# Binding a loop and its flanking helices on ICEBs1 excisionase

A surface that mixes hydrophobic side chains, exposed backbone and charged groups poses a chemical problem: a binder must cover the nonpolar parts without leaving buried polar groups unpaired. The site considered here, on ICEBs1 excisionase from Bacillota, is such a surface, and the binder is an antibody Fv.

Target sequence: MNAKTDDVFVRSAELQEMLGVKRTKAFLIIKQLNKELADKGYITIRGRVPRKYFYERLGIVGAKA

Starting Fv: VH: QVQLVQSGAEVKKPGSSVKVSCKASGGSVSDFIVSWVRQAPGQGLEWMGWILPRFGVINYAQKFQGRVIITADESSNTAYMELNSLKSEDTAVYYCAKERVIYDAEGYLTRDIPLDIWGQGTMVTVSS VL: DIVLTQTPLSLPVSLGDQASISCRSSQSLLDSDGNTLLHWYLQKPGQSPKLLIYKASNRASGVPDRFSGSGSGTDFTLKISRVEAEDLGVYFCSQSLRVSSDTFGAGTKLELK

Backbone model:
């Protein structure tokens, strides 16, 4: 459970850059996505969201690039 | 192979706090969930919360929110549970137990094998 | 909270009997991945609980095959095909559907007649 954690998660700084939002908005987005995952029974990490879930739910970066 | 050894029994007065330790051996405390479960005399089991130390993830049962603090110290390979504002109803045996986590096929972090290794229990008696 | 109701609360047996313990959940325990998050523990007198069955039907390491779990959705059963003296104690079901709301059944005491 070591090197994979950095590759599988989107953190606030990366999300700010990808979506063009500031830190507070980035944390709120991560918090909302993690709430959705926690409601499904997954373990969530404050300040990080799984990259797969981020792309599936928001898709904005992948759709406009 | 993992073993969990808990601190000794404690007698406490109402209004005080208790901190129970859970030392892991045969594995790193950072690599699995440490859950805390209590059992009042002659009663069933009651989940209190858990920690996954590698990521600092902590979850508390709603009943204990605000009174329980669960921590871990990686250098001593020990998890801790602190229960504040003790009442006579908090008299119980307190257990720590291990839960395995994995990344599933989708890459999500999930609980895999629940409470497969238990500590020996710590009796906490709250009396005036 | 998800309520787990165990029946019976006490189950007197003779050694060699088959035993059957029921656990009913107030909600489905099926998660989004198709796993059923119902587990069984045995607590022998004076001991810590031990995991017997996880995810409804998987035997934990070292658990004899006379123990089996079945069920889905809300209704679950633990069976012991031939009760041995070391099987006496209190059996608990538990659920882990969500990360912050684990609960246990009240227990079923397996005891000699």
């Amino acid at each position: 459970m070591n090197a994979k954690t950095d590759d599988v998660f989107v953190r606030s700084a990366e999300l700010q850059e990808m979506l063009g939002v500031k830190r507070t908005k980035a944390f709120l987005i991560i918090k909302q996505l993690n709430k959705e995952l926690a409601d499904k029974g997954y373990i969530t990490i404050r300040g990080r969201v799984p990259r797969k879930y981020f792309y599936e739910r928001l898709g904005i970066v992948g759709a406009k690039a | 192979q993992v073993q969990l050894v808990q601190s000794g029994a404690e007698v406490k007065k109402p209004g005080s706090s208790v901190k129970v330790s859970c030392k892991a051996s045969g594995g790193s405390v950072s690599d699995f969930i440490v859950s805390w479960v209590r059992q009042a005399p002659g009663q069933g089991l009651e989940w209190m919360g858990w920690i996954l130390p590698r990521f600092g993830v902590i979850n508390y049962a709603q009943k204990f929110q605000g009174r329980v603090i669960i921590t871990a110290d990686e250098s001593s390979n020990t998890a801790y549970m602190e229960l504040n504002s003790l009442k006579s109803e908090d008299t119980a045996v307190y257990y720590c137990a291990k839960e395995r986590v994995i990344y599933d096929a989708e890459g999500y972090l999930t609980r895999d094998i629940p409470l497969d290794i238990w500590g020996q229990g710590t009796m906490v008696t709250v009396s005036s | 909270d998800i309520v787990l109701t165990q029946t019976p609360l006490s189950l007197p047996v003779s050694l060699g009997d088959q035993a059957s313990i029921s656990c009913r959940s107030s909600q489905s325990l099926l998660d989004s991945d198709g796993n059923t998050l119902l587990h069984w523990y045995l607590q022998k007198p004076g001991q810590s609980p031990k995991l017997l069955i996880y995810k409804a039907s998987n035997r934990a390491s070292g658990v004899p095959d006379r123990f089996s779990g079945s069920g889905s959705g809300t209704d679950f059963t633990l069976k012991i095909s031939r009760v041995e003296a070391e099987d006496l104690g209190v059996y608990f079901c538990s659920q882990s559907l969500r990360v912050s709301s684990d609960t246990f059944g009240a227990g079923t005491k397996l005891e000699l007649k």

Numbering is sequential along each chain, and binder residues carry the label VH or VL. Each variant is compared with its parent, the best design so far. All structures and binding effects are computed, and would need experiments to confirm them.

## CDR-H3 and the VL loops

The first variant combines VH A105R in CDR-H3 with VL L97Q in CDR-L3, and predicted affinity is essentially unchanged. Both positions become more polar, but neither the starting design nor the variant can be placed reliably on the target, so there are no contacts to interpret.

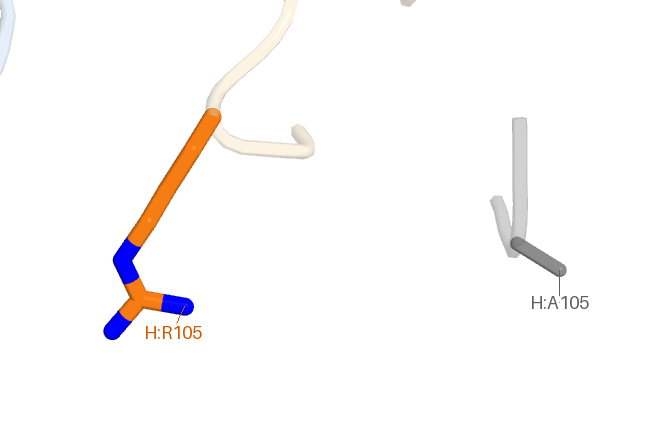
VH A105R, with the old binder laid onto the new pose, the old side chain gray and the new one orange; target residues, blue in close-ups, are too distant to appear. Throughout, dashed lines are the polar contacts of just the one model drawn; a bond that most other predictions lack is treated as absent in the text.

VH T110V in CDR-H3 with VL S32Y in CDR-L1 is also expected to bind about as well as the parent. Removing a hydroxyl from one loop and adding a ring to another leaves the binding mode unresolved. The starting design remains the parent.

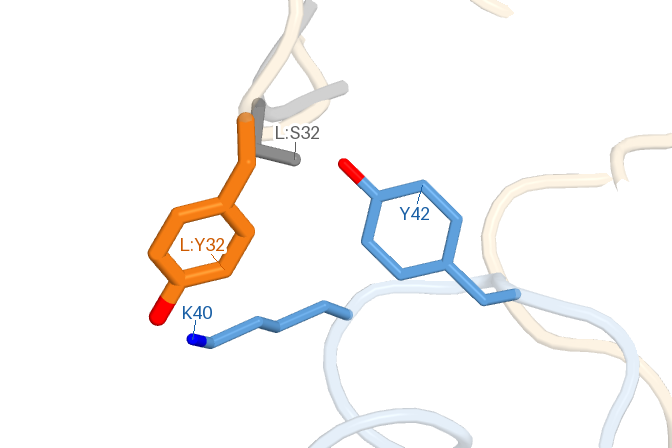
VL S32Y with target K40 and Y42.

With VH V101I in CDR-H3, the Fv is predicted to bind far more tightly. A credible complex now emerges, in which VH I101 grazes target I43. So slight a contact does not explain so large a gain. Isoleucine keeps valine's β-branching and adds one carbon, which may help the loop settle into a suitable shape. This variant becomes the parent.

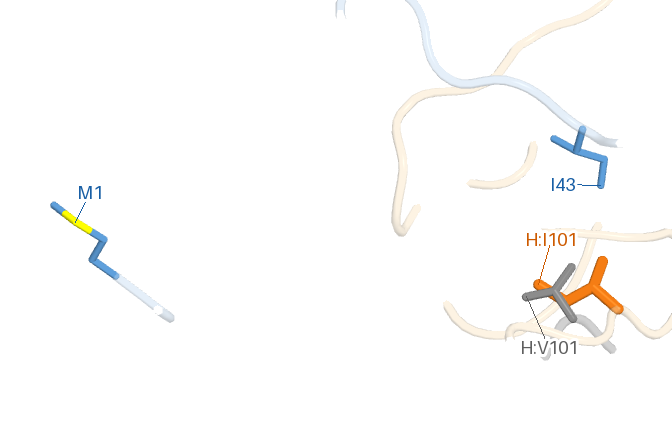
VH V101I with target M1 and I43.

## Around target I43 and I45

Combining VH I33Y in CDR-H1 with VL L97F is predicted to destabilize the complex greatly. In the parent, VH I33 lightly touches target I43, and VL L97 just reaches target G41. The variant has no dependable placement. The larger rings may crowd the interface, though either one could be responsible.

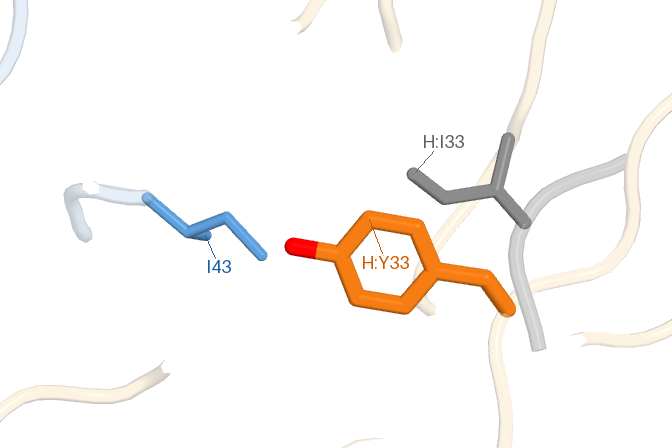
VH I33Y with target I43.

For VH F55L in CDR-H2 with VH L109I in CDR-H3, predicted affinity is lower. VH L55 still rests against target I45, as the phenylalanine does. VH I109 preserves leucine's packing against target I43 and I45, along with its main-chain hydrogen bond to the I43 backbone. The visible loss lies nearby, where VH V57 no longer packs against target I45. Even conservative substitutions can apparently disturb a neighbor's fit.

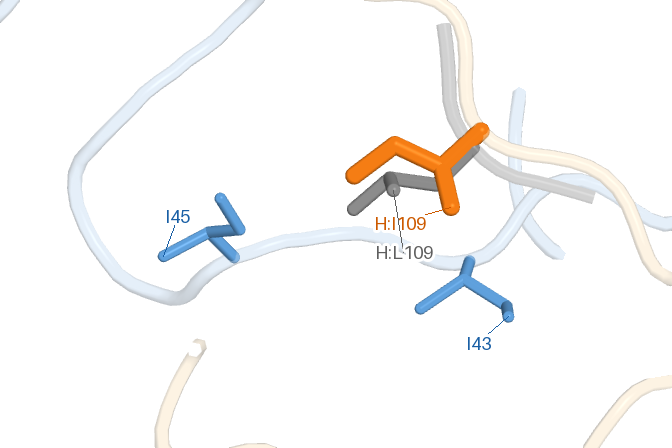
VH L109I with target I43 and I45.

The variant carrying VH L109H and VL D102P is expected to be a weaker binder. Histidine retains the backbone hydrogen bond and packing with target I43 but loses target I45. VL position 102 makes no lasting target contact in either form. Elsewhere, VH I101 gains packing against target I43 while VH W50 and V57 lose it, and VH Y108 replaces VH E106 in packing against target K52. Poorer coverage of the target's isoleucines is a plausible cause, although proline could also reshape CDR-L3.

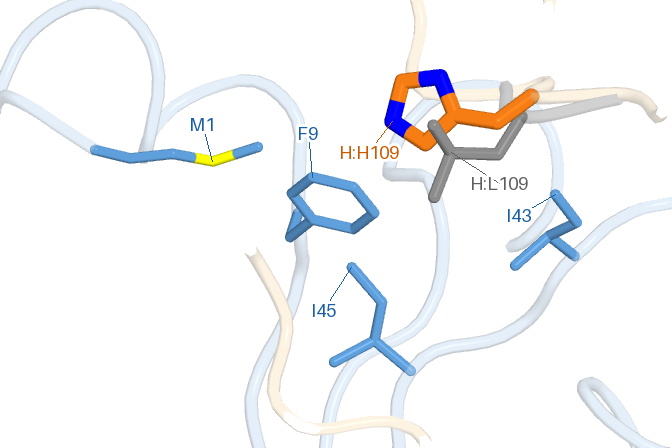
VH L109H with target M1, F9, I43 and I45.

VH W50Y in CDR-H2 with VH G107T in CDR-H3 is predicted to bind far more weakly. The parent's VH W50 lies against target I43, while VH G107 skims target F9 and P50. The variant cannot be positioned with confidence. Tyrosine offers less surface than tryptophan, and threonine restricts the backbone more than glycine, so either change might spoil the fit.

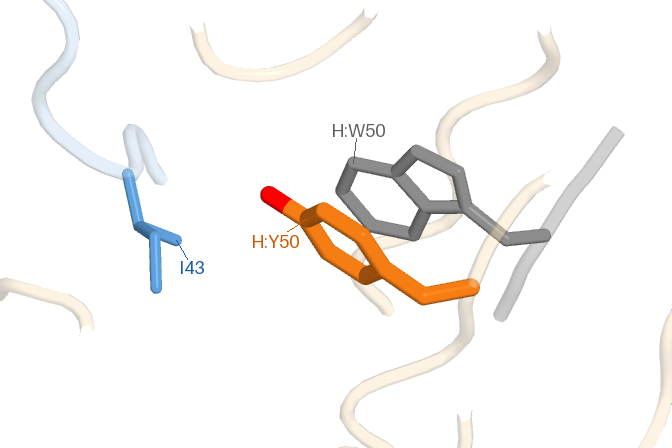
VH W50Y with target I43.

Predicted affinity is much lower when VH L52A accompanies VH Y103F. The original contacts are marginal, VH L52 with target I43 and VH Y103 with target V8 and F9, yet the variant lacks a defined binding mode. These contacts do not account for the result; the missing bulk or hydroxyl might support the antibody's own loops.

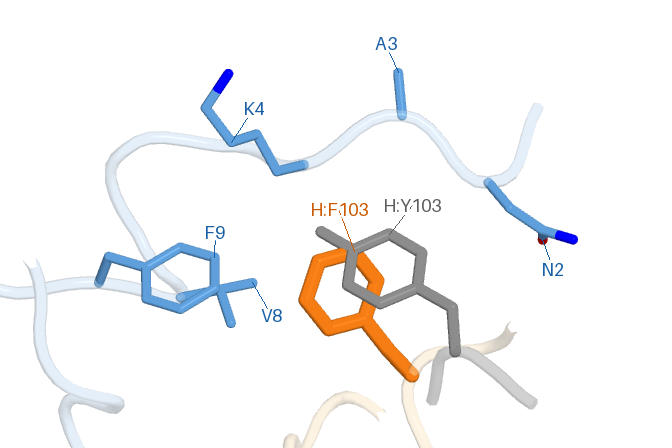
VH Y103F with target N2, A3, K4, V8 and F9.

Together, VH E106K and VH L109F are predicted to destabilize the complex severely. In the parent, VH E106 forms a salt bridge with target K52, and VH L109 covers target I43 and I45. No reliable structure emerges for the variant. Charge reversal could turn attraction into repulsion, so this pair does not show whether a ring is tolerated at VH 109.

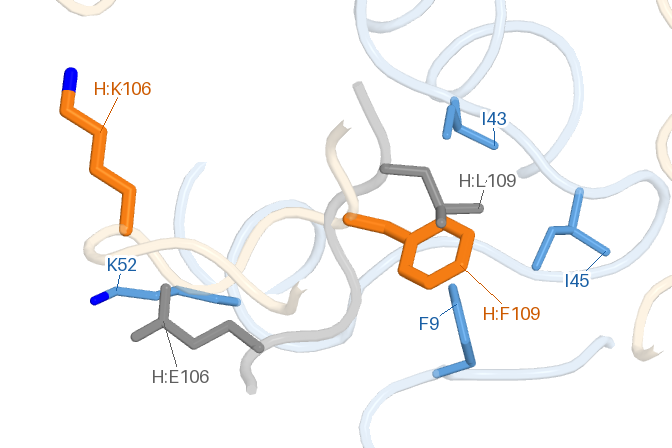
VH L109F and E106K with target F9, I43, I45 and K52.

VH I33F with VH L109K is expected to give a much weaker binder. Again, the placement becomes uncertain. Lysine puts a charge where leucine meets target I43 and I45, which probably carries a desolvation cost, while phenylalanine enlarges a residue that only brushes target I43. The parent still carries VH V101I alone.

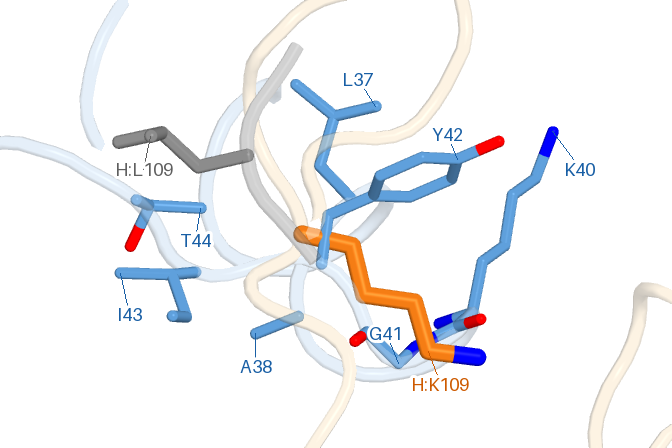
VH L109K, with the variant laid onto the earlier design's pose, near target residues including Y42, I43 and T44.

## Along target D39 to I43

VL D31M in CDR-L1 with VL V99P in CDR-L3 is predicted to bind more tightly. Where aspartate hardly reaches target K40, methionine lies across target K40, G41 and Y42. Proline trades valine's packing against target I43 for glancing contacts with target A38, G41, Y42 and I43. In addition, VL R98 gains a hydrogen bond to the backbone of target D39, and VH Y103 packs against target F9.

Flexible, uncharged methionine may follow this surface better than a strongly hydrated carboxylate, and proline may steady the neighboring VL R98. Their contributions cannot be separated, and both pass into the new parent.

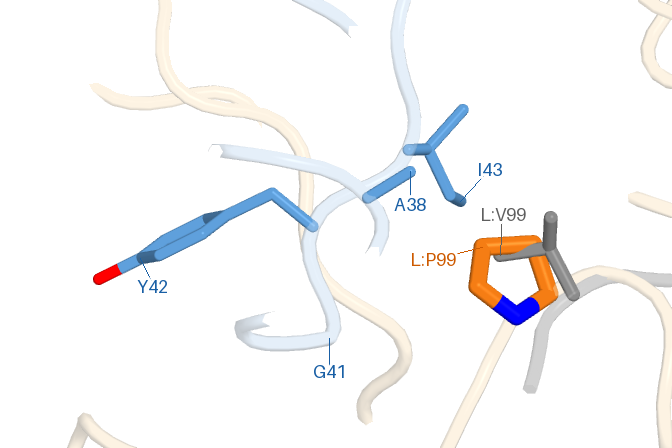
VL V99P with target A38, G41, Y42 and I43.

Adding VH L109Y and VH T110R is predicted to stabilize the complex. Tyrosine keeps the backbone hydrogen bond to target I43 and the packing against target I45, but its side chain now meets target F9 in place of I43. Arginine, like threonine, rests against target Y42. VH I101 gains packing with target I43, VH Y108 meets target K52, and VL S32 forms a hydrogen bond with target Y42.

Some packing is lost: VH V57 with target I43, VH Y103 with target F9, and VH Y108 with target P50. The benefit seems to come from a broad rearrangement that cannot be assigned to either substitution alone. Both are carried forward.

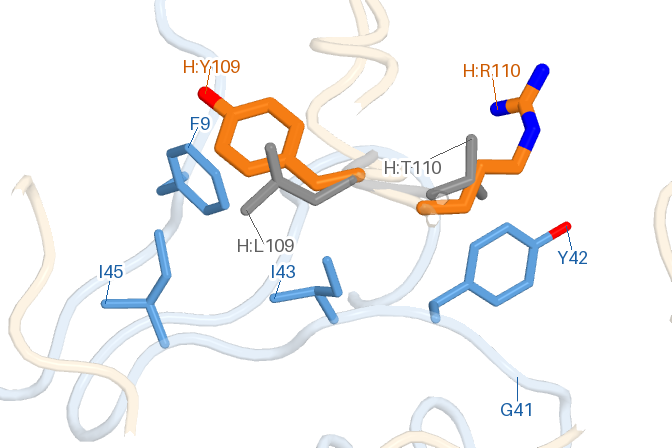
VH L109Y and T110R with target F9, G41, Y42, I43 and I45.

VL R98Q leaves predicted affinity about the same. Arginine packs against target D39 and hydrogen-bonds to its backbone, whereas glutamine only grazes target A38 and D39. VL P99 also loses its packing against target G41. These interactions appear to contribute little net energy, perhaps because water can replace the hydrogen bond. The parent keeps its arginine.

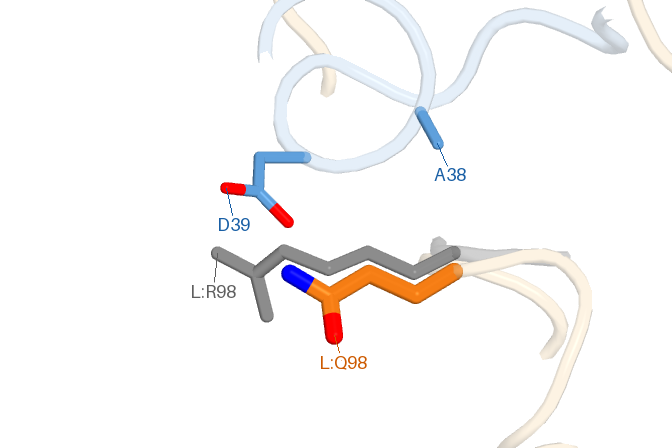
VL R98Q with target A38 and D39.

## The middle of CDR-H3

The VH A105L variant is expected to bind about as tightly as the parent. Alanine and leucine both make only faint contact with target V8, suggesting that the extra hydrophobic surface finds little to cover. Alanine is retained.

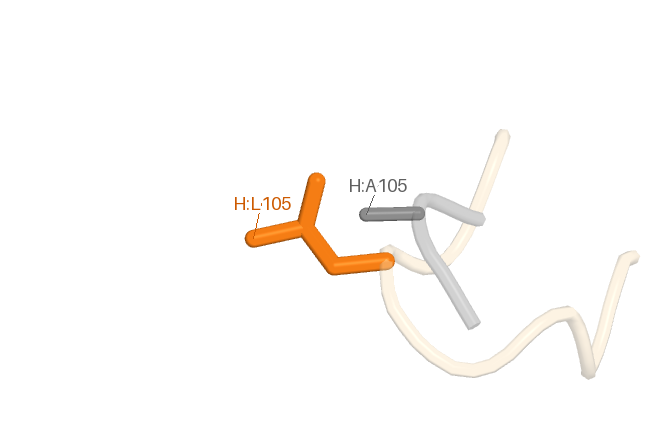
VH A105L, with no target residue near enough to be drawn.

With VH Y108S, predicted affinity is far lower. Tyrosine packs against target L37, Y42, K52 and Y53, and hydrogen-bonds to the backbone of target Y53. Serine keeps only the contact with target Y42. Both side chains bear a hydroxyl, so the loss probably reflects the ring's surface and reach, which let it span the target's loop and helices. The substitution is not kept.

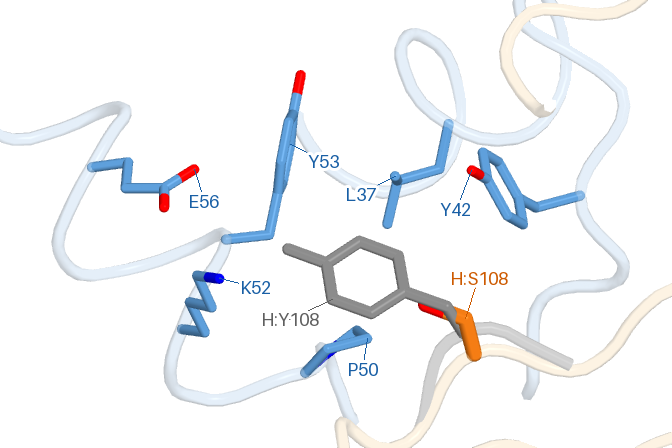
VH Y108S with target L37, Y42, P50, K52, Y53 and E56.

## The interface as a whole

The best design carries VH V101I, L109Y and T110R with VL D31M and V99P. Its interface is modelled with confidence, and it is predicted to bind far more tightly than the starting Fv.

Final Fv: VH: QVQLVQSGAEVKKPGSSVKVSCKASGGSVSDFIVSWVRQAPGQGLEWMGWILPRFGVINYAQKFQGRVIITADESSNTAYMELNSLKSEDTAVYYCAKERIIYDAEGYYRRDIPLDIWGQGTMVTVSS VL: DIVLTQTPLSLPVSLGDQASISCRSSQSLLMSDGNTLLHWYLQKPGQSPKLLIYKASNRASGVPDRFSGSGSGTDFTLKISRVEAEDLGVYFCSQSLRPSSDTFGAGTKLELK

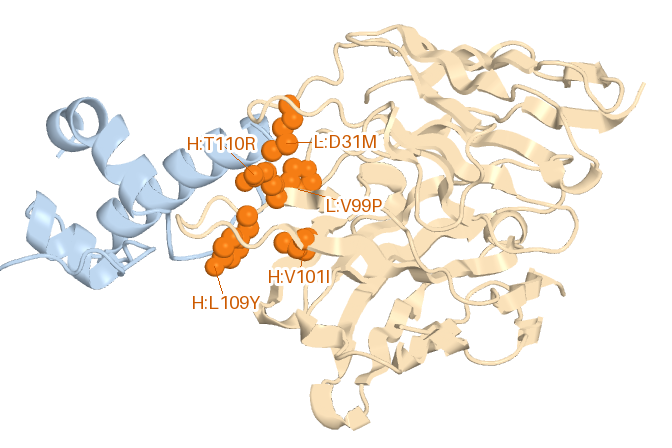
The final complex, with the target pale blue, the binder pale orange and side chains that differ from the start as orange spheres.

The predictions favor a binder that pairs with the backbone of target I43 and covers the hydrophobic side chains around it. VH Y109 supplies that hydrogen bond while reaching target F9 and I45. VH W50, I101 and R111 pack against target I43, and VH F55 and V57 against target I45. The clearest evidence, from single substitutions, supports isoleucine at VH 101 and a large aromatic side chain, here tyrosine, at VH 108.

Paired substitutions give less direct support for an acidic VH 106 opposite target K52, tyrosine and arginine at VH 109 and 110, and methionine at VL 31 with proline at VL 99. VH 105 and VL 98 tolerate the replacements tried. The predictions disfavor shortening VH Y108 to serine and, more tentatively, aromatic rings at VH 33, positive charge at VH 106 or 109, and smaller side chains at VH 50, 52 and 55.